Q: The starting design is an antibody Fv: VH: QVQLQESGPGLVKPSETLSLTCTVSGGSMSLSSVYWGWIRQPPGKGLEWIGSIYYNGNTYYNPSLKSRVTISVDTSKNQFSLKMNSMTAADTAVYYCARESRLILPIVPRHAVHAFDYWGQGTLVTVSS VL: QSALTQPPSVSGAPGQRVAISCTGSSADVRAGFYVHWYQQLPRTAPKLLIYGNTNRPSGVPDRFSGSQSGTSASLVITGLQPEDEADYFCQSLDRRLKAHVFGTGTKVTVL
Its target is a bacterial GCN5 family acetyltransferase: MWDEVLEYRVWCSPHRGAPDEADGNDYYFVFETYDAALTYARQAVGAEEPLALVLQREYIDEPEPGQFLHVRDERITEWPVEFLARPRRTDRTIPDFLAPDAPANRLDILRGVAR

Here is the predicted structure of the unmutated complex.
């Protein structure tokens, strides 16, 4: 689950043939839309597939296998764009996951692989 | 937490090929921000980067070793491997697999460096004459 | 050949400060490049201490710090502890070779 896409990123690596514009370092460009990021990535040598910079205002952590923790703090992470197929968080997403009667496949539902 | 473990023979005859496998657990190998690397250390000596592989199969080698090194990856098995041809006594070393991570520089916008943030325990490979 | 030179050894008493230098021998290794530092305890794998000259990964004590000036980088250990006795390696990128290069290594002895 996720709250917002803040930007799309296309990483470029001199090791993959991108121009060396940053002292041999990797560098990235920011795009407001996926389509703009994808267009650039398809044309630029040494460019990676676009990533989404995703905001989660709250999330579920699994500190030990099978043990879940509601984290009431923001997290910002880079996701493969296909992970945006996962459901957006609603006010019910975390309560329903943690409910005593949550379905056995609740992780698959949260990850968008089950309906 | 990501863990790496080397496996393979500890003894190799001169002129033969070394074959090592690294098994990755506690996480996916299909991460856009990481490369999977091999590094070696002769006994009592320093570290030498051998090469790294991205999960799509793209490889990057130390030019000094490139002619005799092949690195491959099988993400379905969470494994990557090293083959090194024409082994000699000078190749006797502890061989490490390691995760080469792209790390954002806090004060340099939109740039990242590569460093090795997780290492296997290492495996000693002896080339016996 | 590696282009990063470190002193072979340094020593200090518990609670003292030690510094380890890392010096590049060519512009391709040192020009605008960032230095990373690794600790290797006896018979163990290296552990990342510092990346990008100054940044500590989570879990690394703040008595470890890094800096860079000109063609040289330094790792500083303050409040030296017996468990800090280890080998320390710097690492950077050779831009011409597009290869990771490790320093010659420094043994820290706690007296």
């Amino acid at each position: 689950m996720w709250d917002e896409v803040l930007e799309y990123r296309v990483w470029c690596s001199p090791h993959r043939g991108a121009p060396d514009e940053a002292d041999g370092n990797d560098y990235y460009f920011v795009f407001e839309t996926y389509d703009a990021a994808l267009t650039y990535a398809r044309q630029a040598v040494g460019a990676e597939e676009p990533l989404a910079l995703v905001l989660q205002r709250e999330y579920i952590d699994e500190p030990e296998p099978g043990q879940f923790l509601h984290v009431r703090d923001e997290r910002i992470t880079e996701w493969p764009v296909e992970f945006l197929a996962r459901p957006r968080r609603t006010d019910r997403t975390i309560p329903d996951f943690l409910a005593p009667d949550a379905p056995a496949n609740r992780l698959d539902i949260l990850r968008g692989v089950a309906r | 937490q990501v863990q790496l473990q080397e496996s393979g023979p500890g003894l190799v005859k001169p002129s033969e090929t070394l074959s090592l496998t690294c098994t990755v657990s506690g996480g996916s190998m299909s991460l856009s921000s990481v490369y999977w690397g091999w590094i070696r250390q002769p006994p009592g000596k320093g570290l030498e980067w051998i090469g790294s592989i991205y999960y799509n199969g793209n490889t990057y080698y130390n030019p000094s070793l490139k002619s005799r090194v092949t690195i491959s990856v099988d993400t379905s098995k969470n494994q990557f491997s090293l083959k090194m041809n024409s082994m000699t006594a000078a190749d006797t070393a502890v061989y490490y697999c390691a995760r080469e991570s792209r790390l954002i520089l806090p004060i340099v916008p939109r740039h990242a460096v590569h460093a090795f943030d997780y290492w296997g325990q290492g495996t000693l490979v002896t080339v016996s004459s | 050949q590696s282009a990063l030179t470190q002193p072979p050894s340094v020593s200090g008493a518990p609670g003292q400060r030690v510094a380890i230098s890392c010096t590049g021998s060519s512009a391709d290794v040192r020009a605008g490049f960032y230095v990373h530092w690794y600790q290797q305890l006896p018979r163990t794998a290296p552990k990342l201490l510092i990346y990008g000259n100054t940044n500590r990964p989570s879990g690394v004590p703040d008595r470890f710090s890094g800096s860079q000036s000109g063609t040289s980088a330094s790792l500083v250990i303050t409040g030296l502890q017996p468990e800090d006795e280890a080998d320390y390696f710097c690492q950077s990128l050779d831009r011409r070779l597009k290869a990771h290069v490790f320093g010659t290594g420094t043994k820290v002895t706690v007296l």
How do they sit together?

A: All structures and binding effects here are computed, not measured. Numbering is sequential along each chain; binder residues are marked VH or VL, and the rest are the target's.

CDR-H3 pairs its backbone with a target strand, VH Arg110 with Tyr28 and VH Ala112 with Asp26. VH Arg102 forms salt bridges with Asp26 and Glu48, and joins VH Ile104 and VH Ala112 against Trp11. VH Tyr35, VH Tyr54 and VH Tyr60 gather around Arg16, while VL Arg95 pairs with Asp20 and Asp23.

Q: How would binding shift if the binder took on VH p.Arg110Glu?

A: It is predicted to weaken. Besides its backbone bond, the arginine lies against Tyr28 and Val30. Glutamate is shorter and reverses the charge, but the variant cannot be placed reliably, so the cause is uncertain.

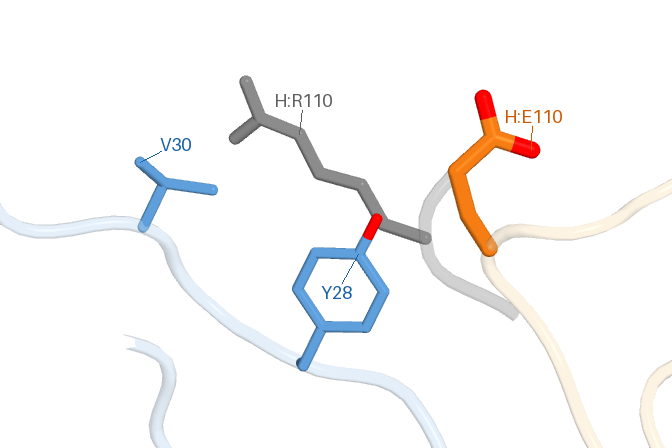
VH p.Arg110Glu, with the old side chain gray, the new one orange, and target Tyr28 and Val30 blue. These views use one predicted model apiece and draw its polar contacts as dashes; only those that persist from model to model count as bonds in the text.

Q: Does a variant with VH p.Ser32Leu and VL p.Gly32Ser hold on more tightly?

A: Seemingly not; its predicted grip loosens. VH Ser32 rests on Leu51, and VL Gly32 grazes Asp23. Either larger replacement might crowd the interface, but there is no dependable model of the variant, and neither can be singled out.

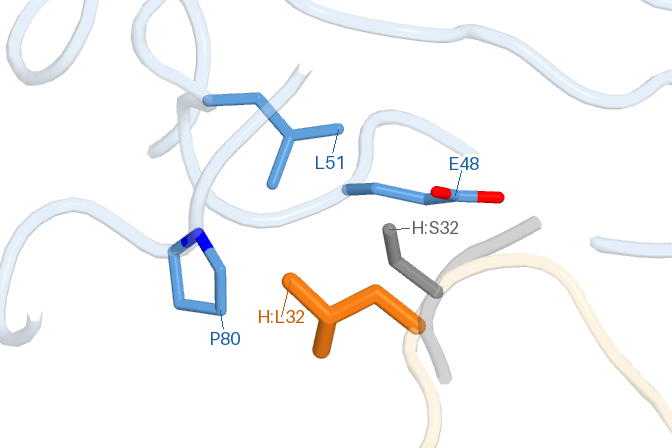
VH p.Ser32Leu near target Glu48, Leu51 and Pro80.

Q: What do VH p.Tyr35Asn and VH p.Arg110Leu together do to affinity?

A: They are predicted to lower it sharply. The pair removes a tyrosine that hydrogen-bonds to Arg16 and an arginine lying along Tyr28 and Val30. Disturbing two patches may explain the drop, though where the replacements sit is unclear.

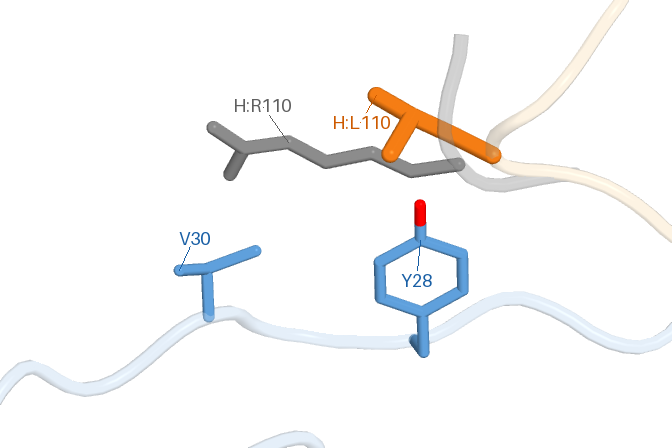
VH p.Arg110Leu beside target Tyr28 and Val30.

Q: How would binding shift with VH p.Ser30Tyr?

A: It is predicted to strengthen, so this variant becomes the baseline, the design that trials build on and are judged against. The serine in CDR-H1 has no lasting contact. Tyrosine reaches Pro80, Glu82 and Phe83 and hydrogen-bonds to Glu82, while VH Ser32 gains a hydrogen bond to the Glu78 backbone. An aromatic ring plausibly suits the nonpolar faces of proline and phenylalanine.

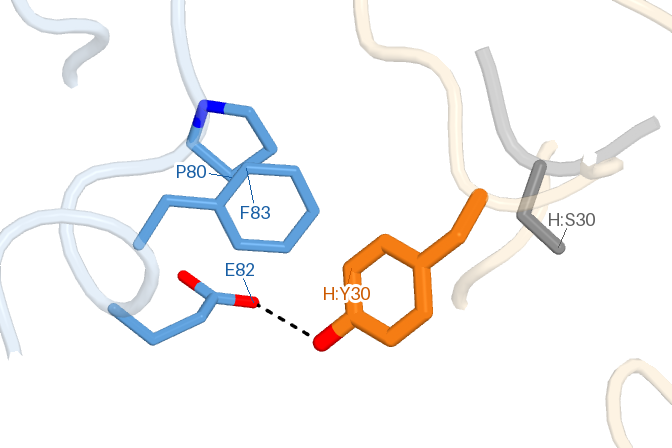
VH p.Ser30Tyr with target Pro80, Glu82 and Phe83.

Q: Does the VH p.Ala112Asn variant hold on more tightly?

A: Seemingly not; its computed grip loosens greatly. Alanine sits against Trp11 while its backbone bonds to Asp26. No trustworthy placement emerges for the variant, but a larger, polar side chain may fit poorly so near the tryptophan ring.

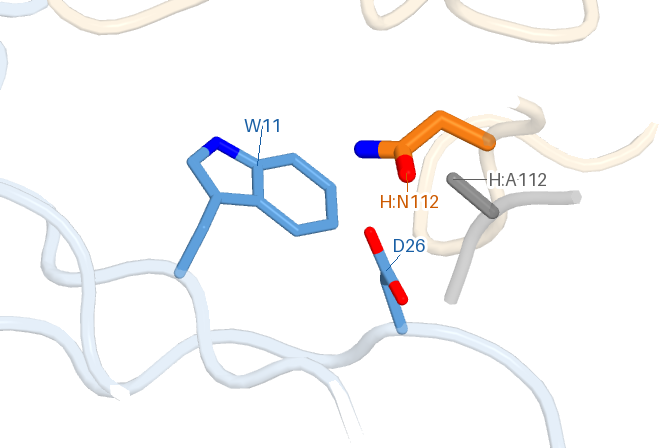
VH p.Ala112Asn beside target Trp11 and Asp26.

Q: What does VH p.Arg110Ser do to affinity?

A: It lowers predicted affinity steeply. In this baseline the arginine bonds to the Tyr28 backbone and leans on that residue. Serine could in principle keep a backbone bond, which suggests the long side chain matters, although the variant's position is unresolved.

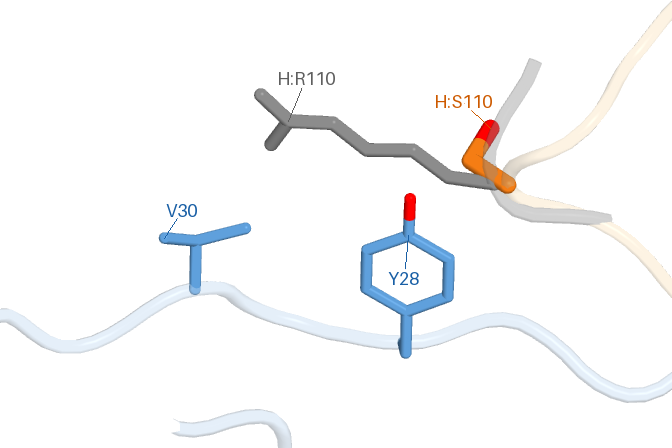
VH p.Arg110Ser near target Tyr28 and Val30.

Q: How would binding respond to VH p.Arg102Asn?

A: It is expected to weaken greatly. The arginine touches Trp11 and forms salt bridges with Asp26 and Glu48. Short, neutral asparagine cannot make those bridges, a likely reason, though the variant yields no reliable bound structure.

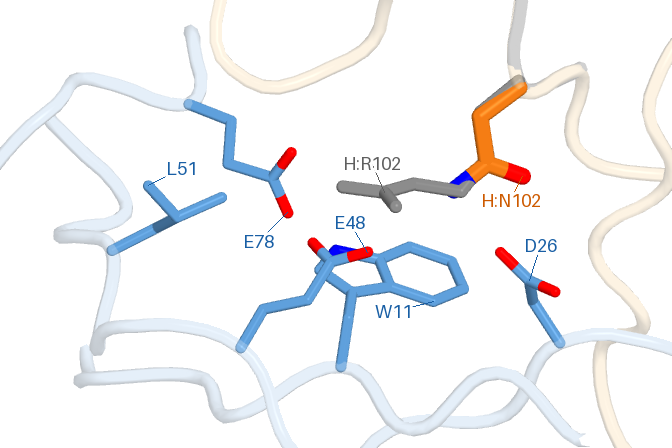
VH p.Arg102Asn, overlaid on the earlier design's pose, with target Trp11, Asp26 and Glu48.

Q: Does the VH p.Ser32Val variant grip more tightly?

A: Yes, by prediction, and it becomes the baseline. Serine touches Leu51 and Pro80 and hydrogen-bonds to the Glu78 backbone. Valine gives up that bond but nestles against all three. A compact nonpolar group seems worth more here than the hydroxyl.

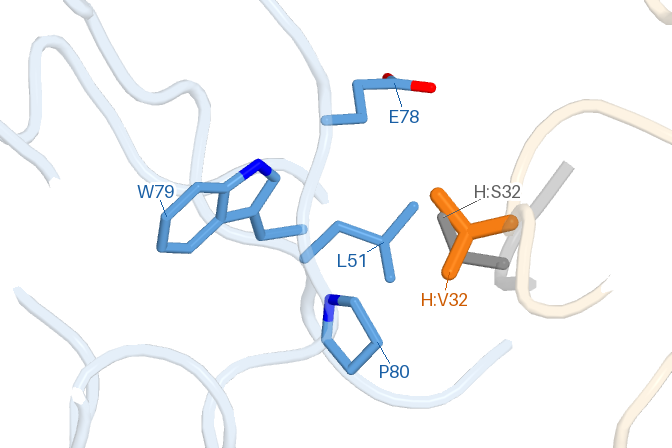
VH p.Ser32Val among target Leu51, Glu78, Trp79 and Pro80.

Q: What do VH p.Tyr30Leu and VH p.Ser33Ala do to affinity?

A: They lower the computed affinity. VH Tyr30 rests on Pro80 and Phe83, and VH Ser33 brushes Glu78; neither replacement keeps a stable contact. Losing the ring's reach is a plausible cause, but the trial does not separate the two.

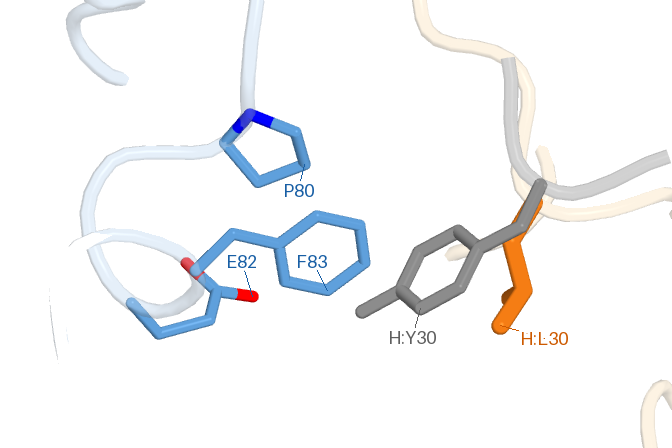
VH p.Tyr30Leu near target Pro80, Glu82 and Phe83.

Q: How would binding shift with VH p.Tyr60Glu and VH p.His114Tyr?

A: It is predicted to weaken severely. VH Tyr60 lies against His15 and Arg16, whereas glutamate holds neither, despite a charge opposite to arginine's. VH Tyr114 still hydrogen-bonds to Asp26 but lacks the histidine's close fit against it.

Elsewhere, VH Arg102 trades its Asp26 salt bridge for one with Glu78, VH Tyr35 loses a hydrogen bond to Glu48, VL Leu93 leaves Gly24, and VL Arg95 meets His15. Neither substitution can be blamed alone.

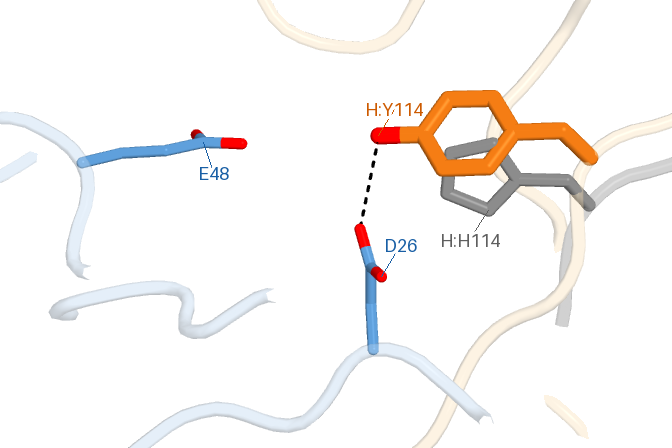
VH p.His114Tyr with target Asp26 and Glu48.

Q: Does the VH p.Val32Ile variant hold on more tightly?

A: Seemingly not; its modelled grip loosens. Valine touches Leu51, Glu78 and Pro80, but isoleucine keeps only Leu51. VH Tyr35 also loses its bond to Glu48, and VL Lys98 its contact with His15. One extra carbon may be too much, which would also fit the earlier pair containing leucine here.

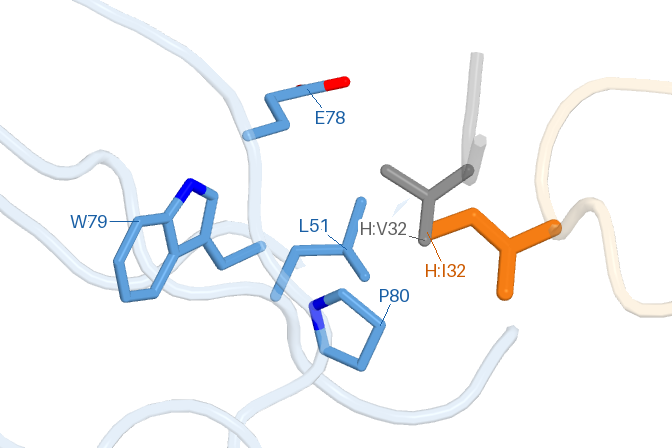
VH p.Val32Ile among target Leu51, Glu78, Trp79 and Pro80.

Q: What do VH p.Arg110Pro and VL p.Tyr34Arg do to affinity?

A: They are predicted to lower it. Proline still touches Tyr28 but loses Val30 and the backbone bond, consistent with its having no amide hydrogen to donate. VL Arg34 hydrogen-bonds to Asn25, where the tyrosine rests on both Asp23 and Asn25. CDR-L3 also loses contacts with Gly24 and Asp23 and a backbone hydrogen bond to His15. Broken strand pairing may be responsible, but the effects are entangled.

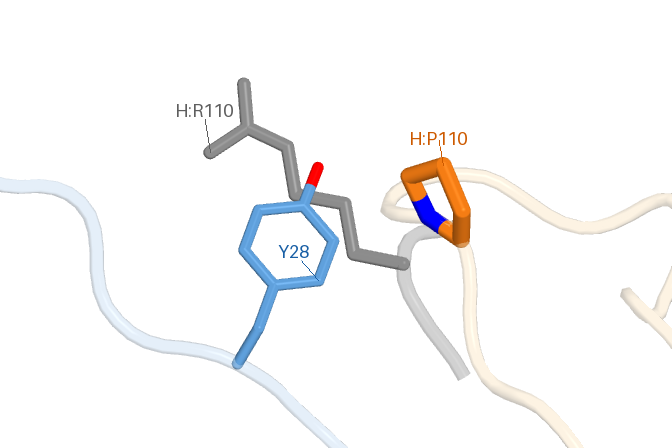
VH p.Arg110Pro beside target Tyr28, with the old binder overlaid on the new pose.

Q: How would binding shift if the binder took on VH p.Leu105Thr?

A: It is expected to weaken greatly. Leucine only skims Asn25, and threonine has no persistent contact. VH Arg110 loses Val30, while VH Tyr30 gains a hydrogen bond to Glu82. These small changes do not explain so large a drop.

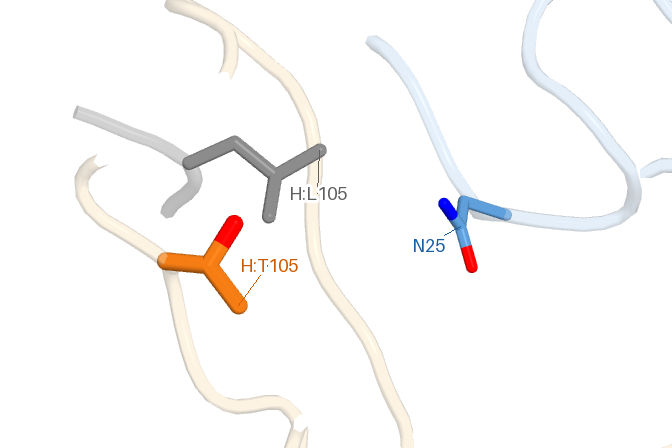
VH p.Leu105Thr near target Asn25.

Q: Does a variant with VH p.Ile104Leu and VL p.Tyr34Arg hold on more tightly?

A: Seemingly yes; its predicted grip tightens, and both substitutions enter the baseline. VH Leu104 lies against Trp11, as isoleucine does. VL Arg34 replaces the tyrosine's packing with a salt bridge to Asp23 and a hydrogen bond to Asn25. VH His111 also gains a bond to Asn25, though VL Leu93 leaves Gly24 and VL Arg95 no longer rests on Asp23. Positive charge plausibly suits this acidic loop, but neither substitution is tested alone.

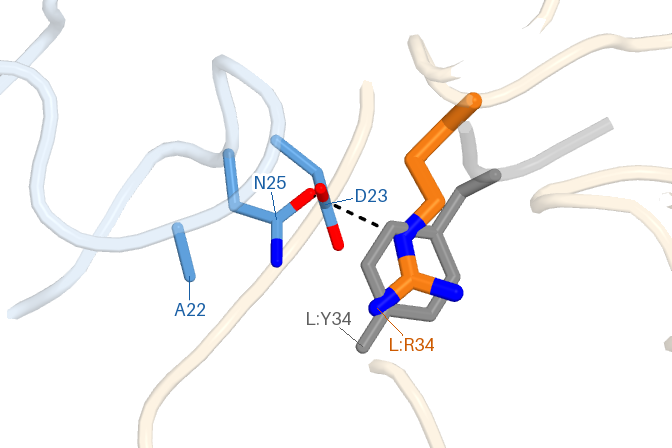
VL p.Tyr34Arg with target Ala22, Asp23 and Asn25.

Q: What does VH p.Leu105Gly do to affinity?

A: It lowers computed affinity sharply. Leucine's glancing contact with Asn25 hardly accounts for that, and the variant has no convincing placement. Since threonine also fares badly, leucine may support the shape of CDR-H3.

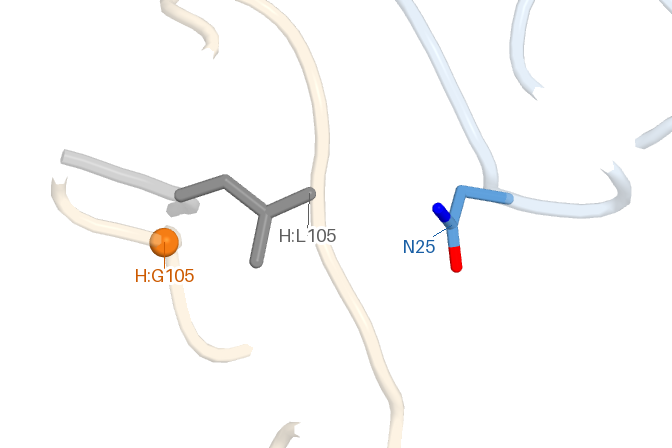
VH p.Leu105Gly near target Asn25.

Q: How would binding shift with VH p.Arg110Tyr?

A: It is predicted to weaken. Tyrosine keeps both the backbone bond and the packing with Tyr28, but loses Val30. Strand pairing alone therefore seems insufficient; arginine's length, flexibility or charge may supply what every replacement tried here lacks.

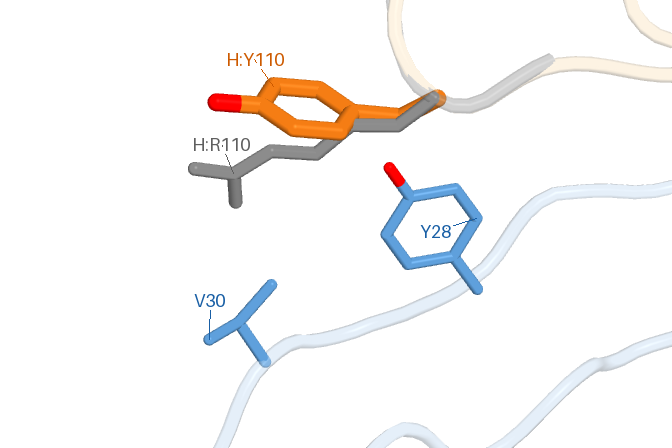
VH p.Arg110Tyr beside target Tyr28 and Val30.

Q: Which design comes out best overall?

A: The one carrying VH p.Ser30Tyr, VH p.Ser32Val, VH p.Ile104Leu and VL p.Tyr34Arg. Its predicted binding is far better than the starting design's, with moderate confidence in the modelled interface.
Its sequence is: VH: QVQLQESGPGLVKPSETLSLTCTVSGGSMYLVSVYWGWIRQPPGKGLEWIGSIYYNGNTYYNPSLKSRVTISVDTSKNQFSLKMNSMTAADTAVYYCARESRLLLPIVPRHAVHAFDYWGQGTLVTVSS VL: QSALTQPPSVSGAPGQRVAISCTGSSADVRAGFRVHWYQQLPRTAPKLLIYGNTNRPSGVPDRFSGSQSGTSASLVITGLQPEDEADYFCQSLDRRLKAHVFGTGTKVTVL

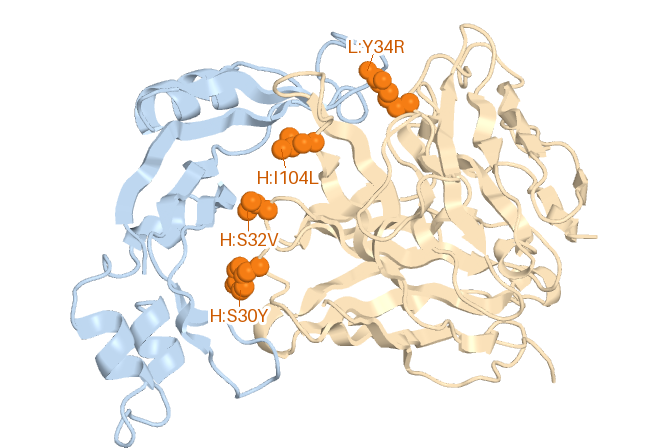
The whole final complex, with the target pale blue, the binder pale orange, and side chains that differ from the start as orange spheres.

Q: What does this target want from a binder?

A: The predictions favor a CDR-H3 paired with the target strand at Asp26 and Tyr28, using long VH Arg110 and small VH Ala112. They favor positive VH Arg102 for Asp26 and Glu48, an aliphatic side chain at VH 104 against Trp11, and leucine at VH 105 despite its scant contact.

Around that core, they favor aromatic VH Tyr30 by Phe83 and compact, nonpolar VH Val32 by Leu51 and Pro80. Support for VH Tyr35 and VH Tyr60 at Arg16, and for VL Arg34 at Asp23 and Asn25, comes only from paired substitutions.

They argue against replacing VH Arg102 or VH Arg110, putting polar bulk at VH 112, shrinking VH 105, or going larger than valine at VH 32.